Client: The target is 8-oxo-dGTP diphosphatase from Treponema.

Target sequence: MKSEVNASVACIAFNGKKVLIAHRNPTGCMGNRWEFPGGKVEEGESDADAVVREFSEEFGETVAVGQKIAETTFKHNGKERVLRAYVVTVPHDGVEKKFTLSEHTEYRWAEVAEIPTLDFVDSDLLIYPQVVKFLADSIPE

Starting minibinder sequence: QNIVLDERGIRNLHSLMRAAKRFAKRLLKRAKKKKVKGLTRQEMATVRQIIATDDNDEIDRLLAELVSLAIQRNAAQ

Folding the sequences together gives this model.
Amino acid sequence: MKSEVNASVACIAFNGKKVLIAHRNPTGCMGNRWEFPGGKVEEGESDADAVVREFSEEFGETVAVGQKIAETTFKHNGKERVLRAYVVTVPHDGVEKKFTLSEHTEYRWAEVAEIPTLDFVDSDLLIYPQVVKFLADSIPE
Amino acid sequence: QNIVLDERGIRNLHSLMRAAKRFAKRLLKRAKKKKVKGLTRQEMATVRQIIATDDNDEIDRLLAELVSLAIQRNAAQ
Repeated sequence: MKSEVNASVACIAFNGKKVLIAHRNPTGCMGNRWEFPGGKVEEGESDADAVVREFSEEFGETVAVGQKIAETTFKHNGKERVLRAYVVTVPHDGVEKKFTLSEHTEYRWAEVAEIPTLDFVDSDLLIYPQVVKFLADSIPE
Repeated sequence: QNIVLDERGIRNLHSLMRAAKRFAKRLLKRAKKKKVKGLTRQEMATVRQIIATDDNDEIDRLLAELVSLAIQRNAAQ
């Protein structure tokens, strides 16, 4: 397995028609914005391992990794970056369980339609149309 | 992702159009209420175009345009 550019993964956890989003801490370039859970793929790490690791670090839970449903490339400071998004399954429906947050100020299950109105991380917005498409194909209402 | 025009692909195109229009109608309704941050005039126009179009290729383009406008709006904060 190789990452040809700096790569990140995003975790798309559905609960019915809602998706898990988390609010970033106030520091950093994209601070105080909403995002899908995720982070950088580390050297020698597969995307699937990164998804499991990042979700565990951020929410204290182990997820099952499903299919890749979105990918985008973009430039940041002249450097090409890639974001790859995977569906994940939380062991319970996730609604009854409180996650232990380590890197975010809050989380919630949000309607997918709400996302364009939020102050959302730019790269995660770029994959939003593909998330809508997946939901249309897989979860009809 | 490529769209293949067989029976499954035709159903997927219709599902995308219905889902995008549903999302756009909900987004428009939320934008008129105080519960959500206001959309720009350009974003509102794009949302109305999503609702109005019968063209699946336009749906993909309009969703991408909406995203681009949202990124611009967030950067202006």

Consultant: All structures and effects on binding here are computed predictions, not measurements.

Client: What does Phe23Ile do in the binder's first helix?

Consultant: Predicted affinity increases greatly, and this mutant becomes the incumbent, the design that further mutations build on. Phe23 lies against the target's Val112, Ala113, Val132 and Leu135, whereas isoleucine keeps only Ala113 and Val132. Elsewhere, binder Arg18 gains a salt bridge to target Glu141, and binder Arg26 meets Ala113. A smaller hydrophobic side chain may let the helix settle better against this patch.

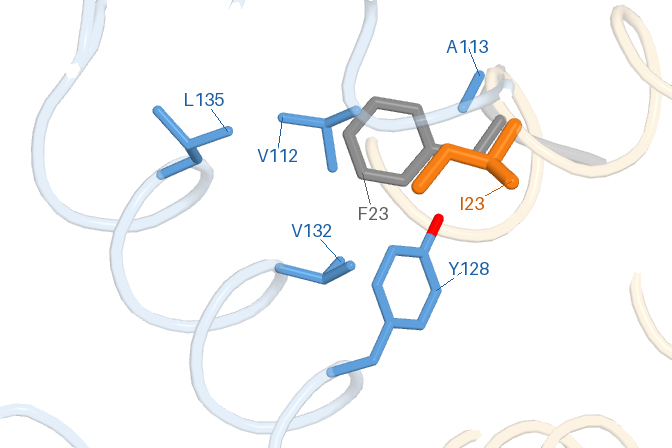
Phe23Ile, with the old side chain in gray, the new one in orange, and target Val112, Ala113, Tyr128, Val132 and Leu135 in blue. In every panel, a dashed line is a polar contact in that particular model; the text follows the consensus of the predictions, so the two can differ.

Client: What about Asn12Gln with Ala19Leu, in the same helix?

Consultant: Predicted binding is improved, so both are carried forward. Position 12 touches target Asp137 either way. Ala19 reaches only target Ala136, while leucine extends to Val132 and Leu135, and binder Ile23 picks up target Val112. Fuller coverage of this nonpolar surface is a plausible cause, though the two mutations are not separated.

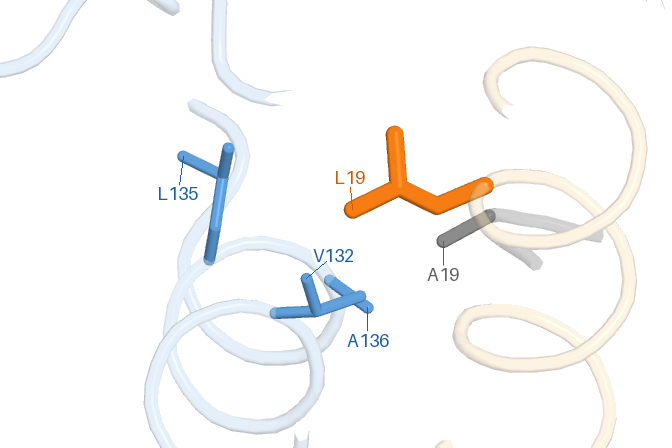
Ala19Leu beside target Val132, Leu135 and Ala136.

Client: And Lys25Arg, further along that helix?

Consultant: Predicted binding is essentially unchanged, and the incumbent stays. Both side chains are positive, and neither makes lasting contact with the target.

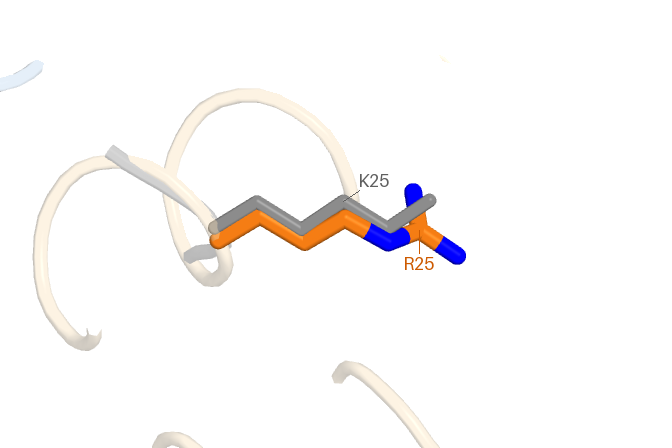
Lys25Arg, with no target residue near enough to draw.

Client: How does Ala64Ile fare in the third helix?

Consultant: It is predicted to be tolerated, without a gain, and is not kept. Isoleucine turns a glancing contact with target Pro129 into a fuller one, but binder Val67 loses target Leu126. The two changes may offset each other.

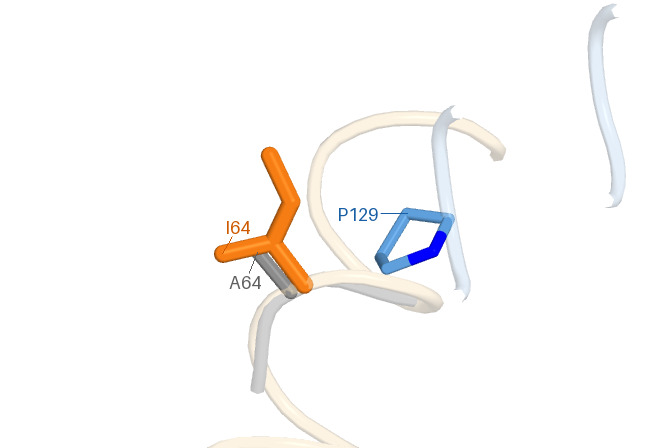
Ala64Ile next to target Pro129.

Client: Suppose Ala64Ile comes with Arg8Lys in the first helix?

Consultant: That mutant scores about level with the incumbent, which stands. Ile64 brings the same exchange of contacts, and in this pose neither arginine nor lysine at binder position 8 engages the target steadily.

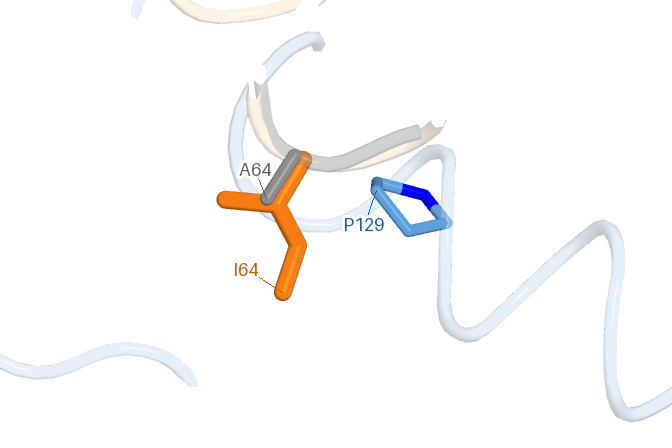
Ala64Ile and target Pro129, in the mutant that also carries Arg8Lys.

Client: And Ala64Ile with Leu27Val, also in the first helix?

Consultant: Predicted affinity decreases, so the pair is dropped. Leu27 grazes target Ala113 and Thr117, while valine rests against Thr117. Ile64 again meets target Pro129. However, binder Leu39, Val67 and Asn74 lose their respective contacts with target Thr117, Leu126 and Asp119, although Asn74 gains a hydrogen bond to the backbone of target Phe120. Since Ala64Ile alone is neutral, suspicion falls on Leu27Val or the combination.

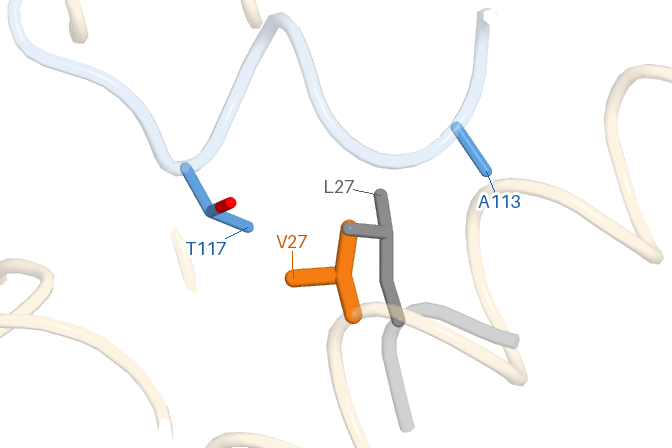
Leu27Val near target Ala113 and Thr117.

Client: What happens with Arg22Ala in the first helix?

Consultant: Predicted binding is about the same, and the mutation is not adopted. Arg22 sits near the target's Lys17, another positive charge, while alanine has no stable partner. Any repulsion between them apparently costs little.

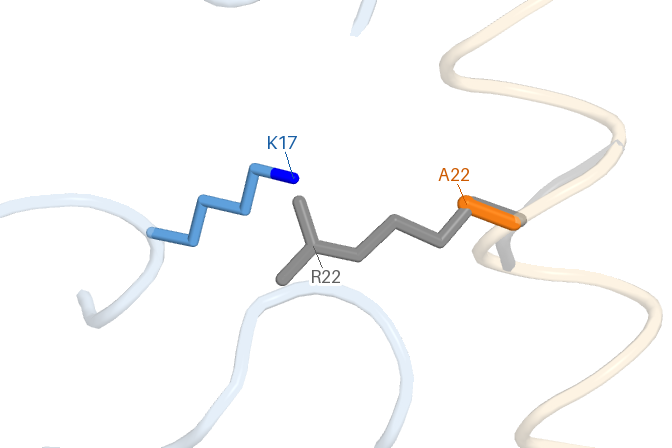
Arg22Ala with target Lys17.

Client: How about Glu43Phe in the second helix with Ile71Asn in the third?

Consultant: The pair is predicted to impair binding severely. In the incumbent, Glu43 only brushes target Pro116, while Ile71 nestles against target Asp122, Leu125 and Leu126. The mutant cannot be placed reliably, so its contacts are unknown. A polar amide should suit those leucines poorly, but this pair cannot show which mutation is responsible.

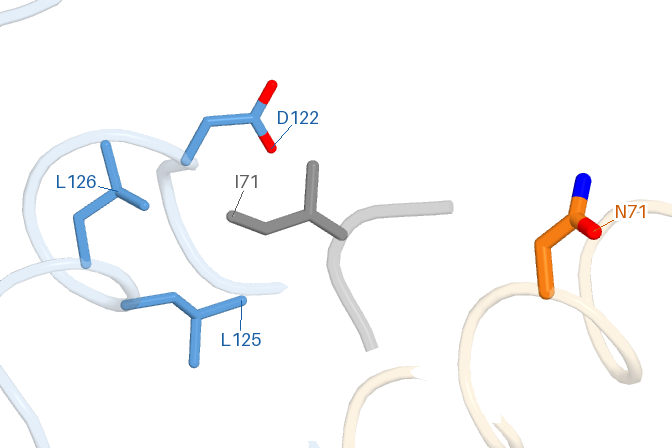
Ile71Asn overlaid on the incumbent's pose, with target Asp122, Leu125 and Leu126.

Client: And Ile71Thr with Gln77Glu at the binder's C-terminus?

Consultant: This mutant scores far below the incumbent, and its position on the target is uncertain. Threonine is branched like isoleucine but offers the target's leucines less nonpolar surface. Gln77 lies at the edge of target Asp119, where glutamate could add charge repulsion. Either mutation may contribute.

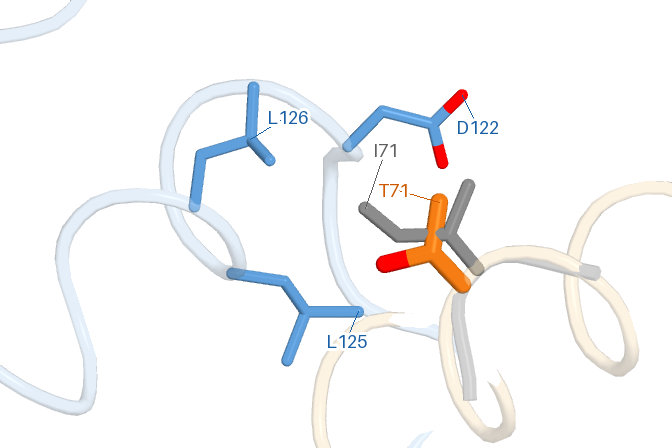
Ile71Thr overlaid on the incumbent's pose, beside target Asp122, Leu125 and Leu126.

Client: What does Leu69Gly do in the third helix?

Consultant: Predicted affinity decreases sharply, and no dependable binding arrangement emerges. Leu69 has no persistent target contact, so the interface contacts do not explain this. Glycine favors helices poorly and removes hydrophobic bulk, which may undermine the binder's own fold.

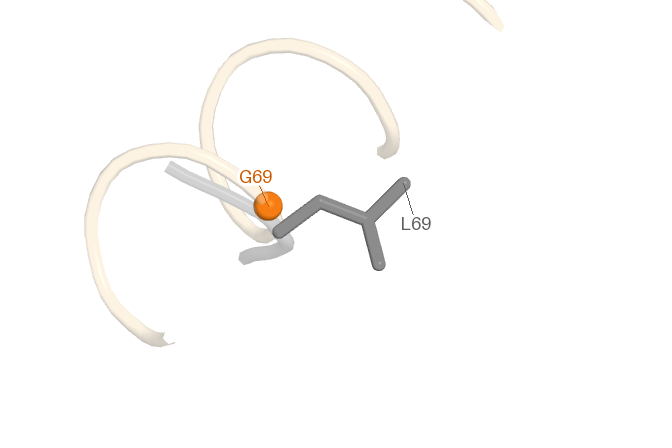
Leu69Gly, with no target residue within drawing distance.

Client: What about Asp60Glu and Asn74Arg, both in that helix?

Consultant: Predicted binding is reduced. Position 60 keeps its salt bridge to target Lys133. Arg74 retains the contact with target Asp119 and adds a salt bridge to it, but also approaches the target's positive Arg33. Binder Leu16 gains target Val132, while binder Leu39, Leu66 and Ile71 lose target Thr117, Pro116 and Leu125, respectively. Repulsion and lost packing may outweigh the new charge pair.

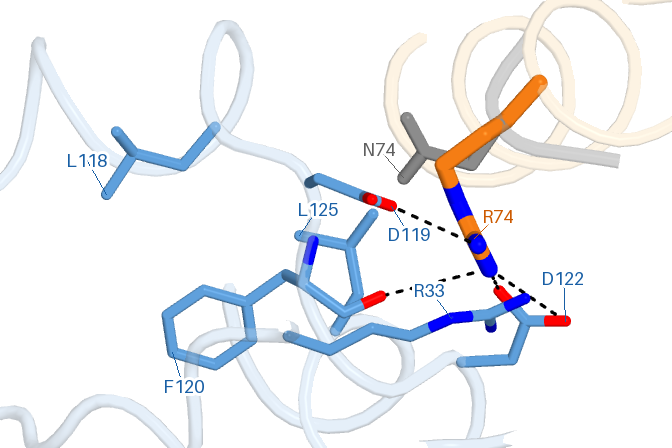
Asn74Arg among target residues including Arg33, Asp119 and Leu125.

Client: Staying in the third helix, how do Leu63Ile and Arg73Tyr fare together?

Consultant: They are predicted to be highly damaging, leaving no trustworthy placement. Leu63 rests on target Pro129, and Arg73 hydrogen-bonds to the backbone of target Pro116 and Leu118. Tyrosine is unlikely to reproduce those bonds, and isoleucine branches closer to the helix backbone than leucine does. Their effects cannot be separated here.

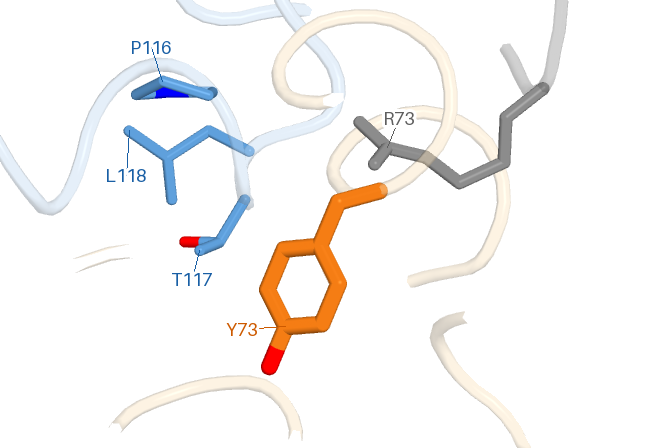
Arg73Tyr superimposed on the incumbent's pose, with target Pro116, Thr117 and Leu118.

Client: And Ile23His in the first helix with Ala70Val in the third?

Consultant: Predicted binding is greatly reduced. Histidine keeps the contacts with target Val112, Ala113 and Val132 and adds a hydrogen bond to Tyr128. Valine presses against target Pro116 and Leu125, which Ala70 scarcely reaches, and binder Leu27 gains Pro116. Binder Ser15 loses target Ala136, but the contacts hardly explain so large a drop. Burying a polar ring in a nonpolar patch may cost more than a hydrogen bond repays.

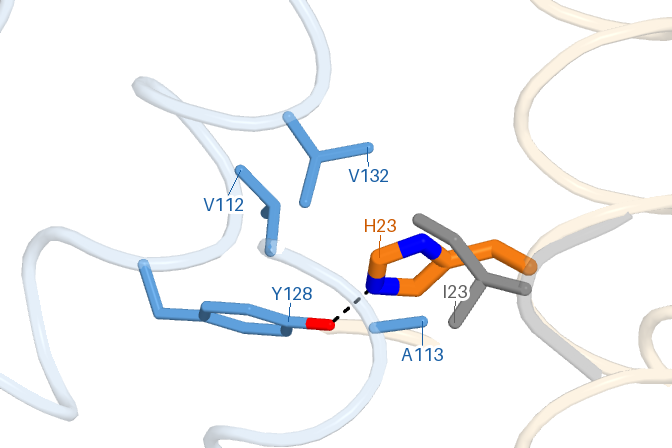
Ile23His with target Val112, Ala113, Tyr128 and Val132.

Client: What of Ile23Val with Ile71Pro?

Consultant: Predicted affinity decreases steeply, and the complex is too uncertain to read contacts from. Valine trims the side chain facing target Val112, Ala113 and Val132. Proline replaces the one facing target Leu125 and Leu126 and tends to disrupt helices. That seems the harsher change, though neither is isolated.

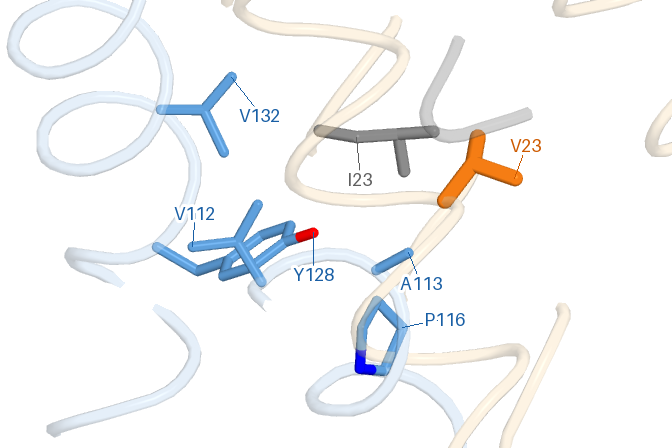
Ile23Val laid onto the incumbent's pose, near target Val112, Ala113, Pro116, Tyr128 and Val132.

Client: How does Leu19Ala do alongside Ala70Val?

Consultant: It scores below the incumbent. Returning to alanine gives up target Val132 and Leu135, leaving Ala136, and binder Ile23 loses target Val112. Val70 again meets target Pro116 and Leu125, and binder Leu27 gains Pro116. The result fits a useful role for Leu19, but valine at position 70 could also carry a cost.

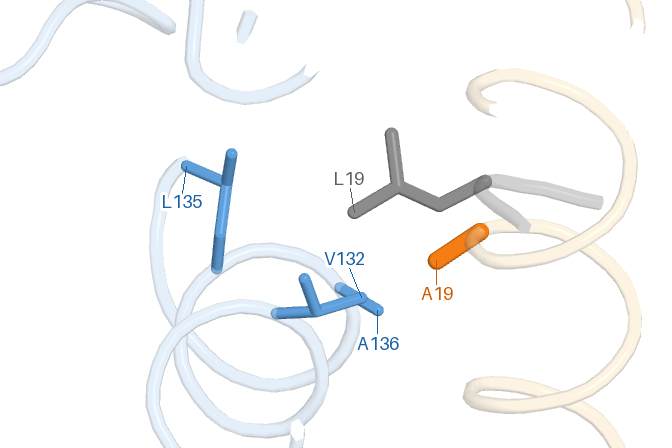
Leu19Ala facing target Val132, Leu135 and Ala136.

Client: And Ser15Lys with Ile23His, both in the first helix?

Consultant: Together they are predicted to impair binding strongly. Ser15 touches target Ala136, whereas lysine reaches Glu141 and hydrogen-bonds to the backbone of Ile139. His23 keeps target Ala113 and Val132 but loses Val112. Binder Leu19 and Leu27 gain contacts, while binder Gln12 loses target Asp137. Both His23 mutants fare badly, suggesting that histidine suits this site poorly, although each has a second mutation.

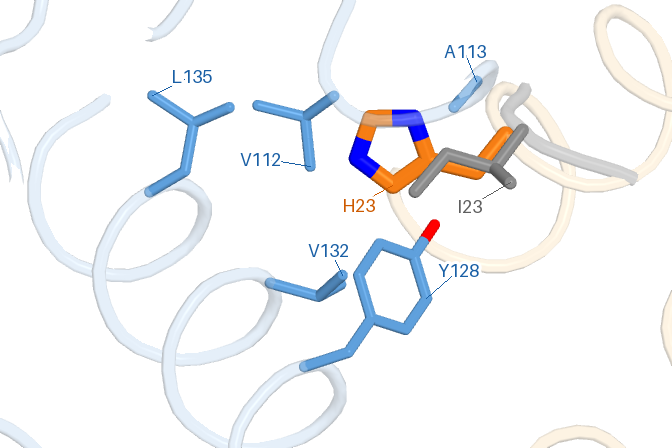
Ile23His amid target Val112, Ala113, Tyr128, Val132 and Leu135.

Client: What does Ile71Asn do by itself?

Consultant: Predicted affinity decreases drastically, with no reliable placement of the binder. This mutation is therefore sufficient for a large loss without Glu43Phe. Asparagine is similar in size to isoleucine but polar, so the likely requirement is a hydrophobic partner for target Leu125 and Leu126. The incumbent keeps Ile71.

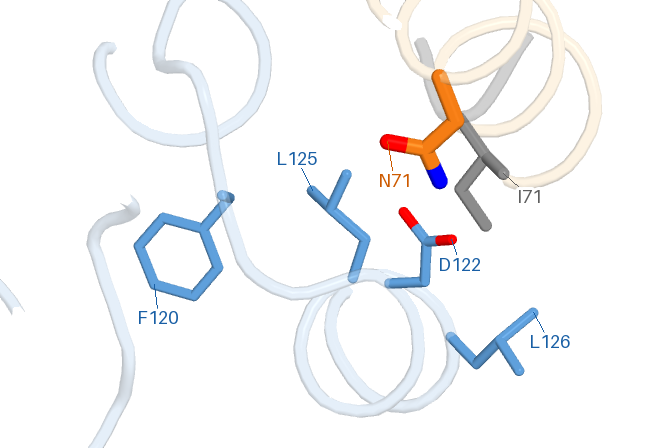
Ile71Asn laid onto the incumbent's pose, with target Phe120, Asp122, Leu125 and Leu126.

Client: What about Glu43Met in the second helix with Asp55Ser in the following loop?

Consultant: The pair is predicted to be advantageous and gives a new incumbent. Methionine settles against target Pro116, whose nonpolar ring glutamate only skims. Position 55 has no steady target contact before or after. The binder also shifts: its Asn2 and Ile3 now hydrogen-bond to target Lys133, while its Gln12, Ser15 and Leu16 leave target Asp137, Ala136 and Lys133, respectively. Met43 offers an appealing explanation, but Ser55 and the rearrangement may matter too.

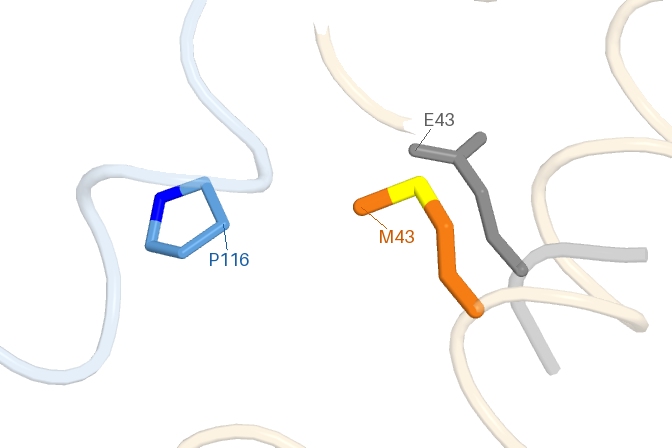
Glu43Met beside target Pro116.

Client: On that incumbent, how does Arg8Lys fare with Gln49Arg in the second helix?

Consultant: Predicted binding is reduced, and neither is kept. Arg8 now forms a salt bridge with target Asp137, hydrogen-bonds to the backbone of Asp137 and Ile139, and touches Glu141. Lysine holds none of these, and position 49 has no steady partner either way. The pose shifts, restoring the earlier contacts of binder Gln12, Ser15 and Leu16 and releasing Asn2 and Ile3 from target Lys133. Arg8Lys is tolerated in the earlier pose, so arginine may matter only once it reaches the target, though Gln49Arg could share the blame.

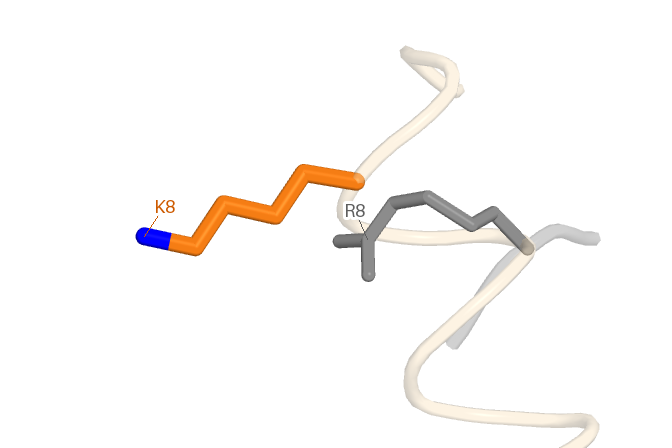
Arg8Lys, with the old binder laid onto the new pose and no target residue near enough to draw.

Client: Which design comes out best overall?

Consultant: The one carrying Asn12Gln, Ala19Leu, Phe23Ile, Glu43Met and Asp55Ser. Its predicted binding is greatly improved over the start, and its interface is modelled with confidence.

Final sequence: QNIVLDERGIRQLHSLMRLAKRIAKRLLKRAKKKKVKGLTRQMMATVRQIIATDSNDEIDRLLAELVSLAIQRNAAQ

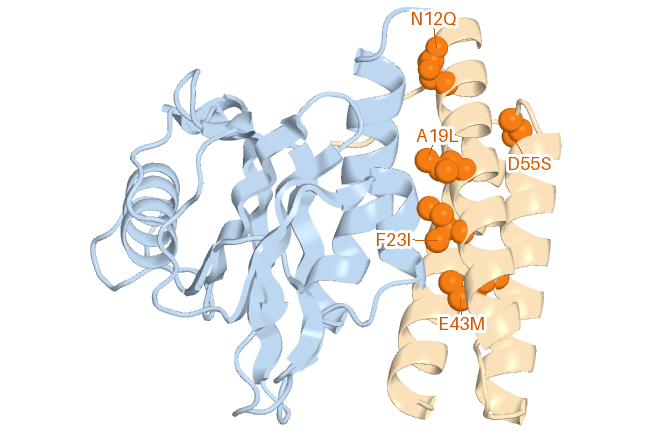
The whole final complex, with the target in pale blue, the binder in pale orange and the side chains that differ from the start as orange spheres.

Client: So what does this target want from a binder?

Consultant: The predictions favor a hydrophobic center. On the binder's third helix, Leu63, Val67 and Ile71 cover the target surface around Leu125, Leu126, Pro129 and Val132, with the clearest evidence for Ile71. Binder Met43, Leu66 and the small Ala70 gather around target Pro116.

On the first helix, they favor aliphatic side chains, with leucine at 19 and isoleucine over phenylalanine at 23. Their partners depend on the pose: in the final complex, Leu19 meets target Glu111 and Ala113, Ile23 meets target Glu114 and Thr117, and binder Leu13 and Leu16 cover target Val132 and Leu135, respectively.

Polar groups line the rim. Binder Arg8 and Arg11 pair with target Asp137 and Glu141, binder Asp60 and the N-terminal segment hold target Lys133, and binder Asn74 hydrogen-bonds to the backbone of target Leu118.

The predictions argue against polar residues at binder position 71 and glycine at 69. Paired mutations also cast doubt on proline at 71, histidine at 23, valine at 27 or 70, tyrosine at 73, arginine at 74 and, in the final pose, lysine at 8. Added contacts alone do not ensure better predicted binding, which seems to depend on matching the local chemistry while preserving the packing nearby.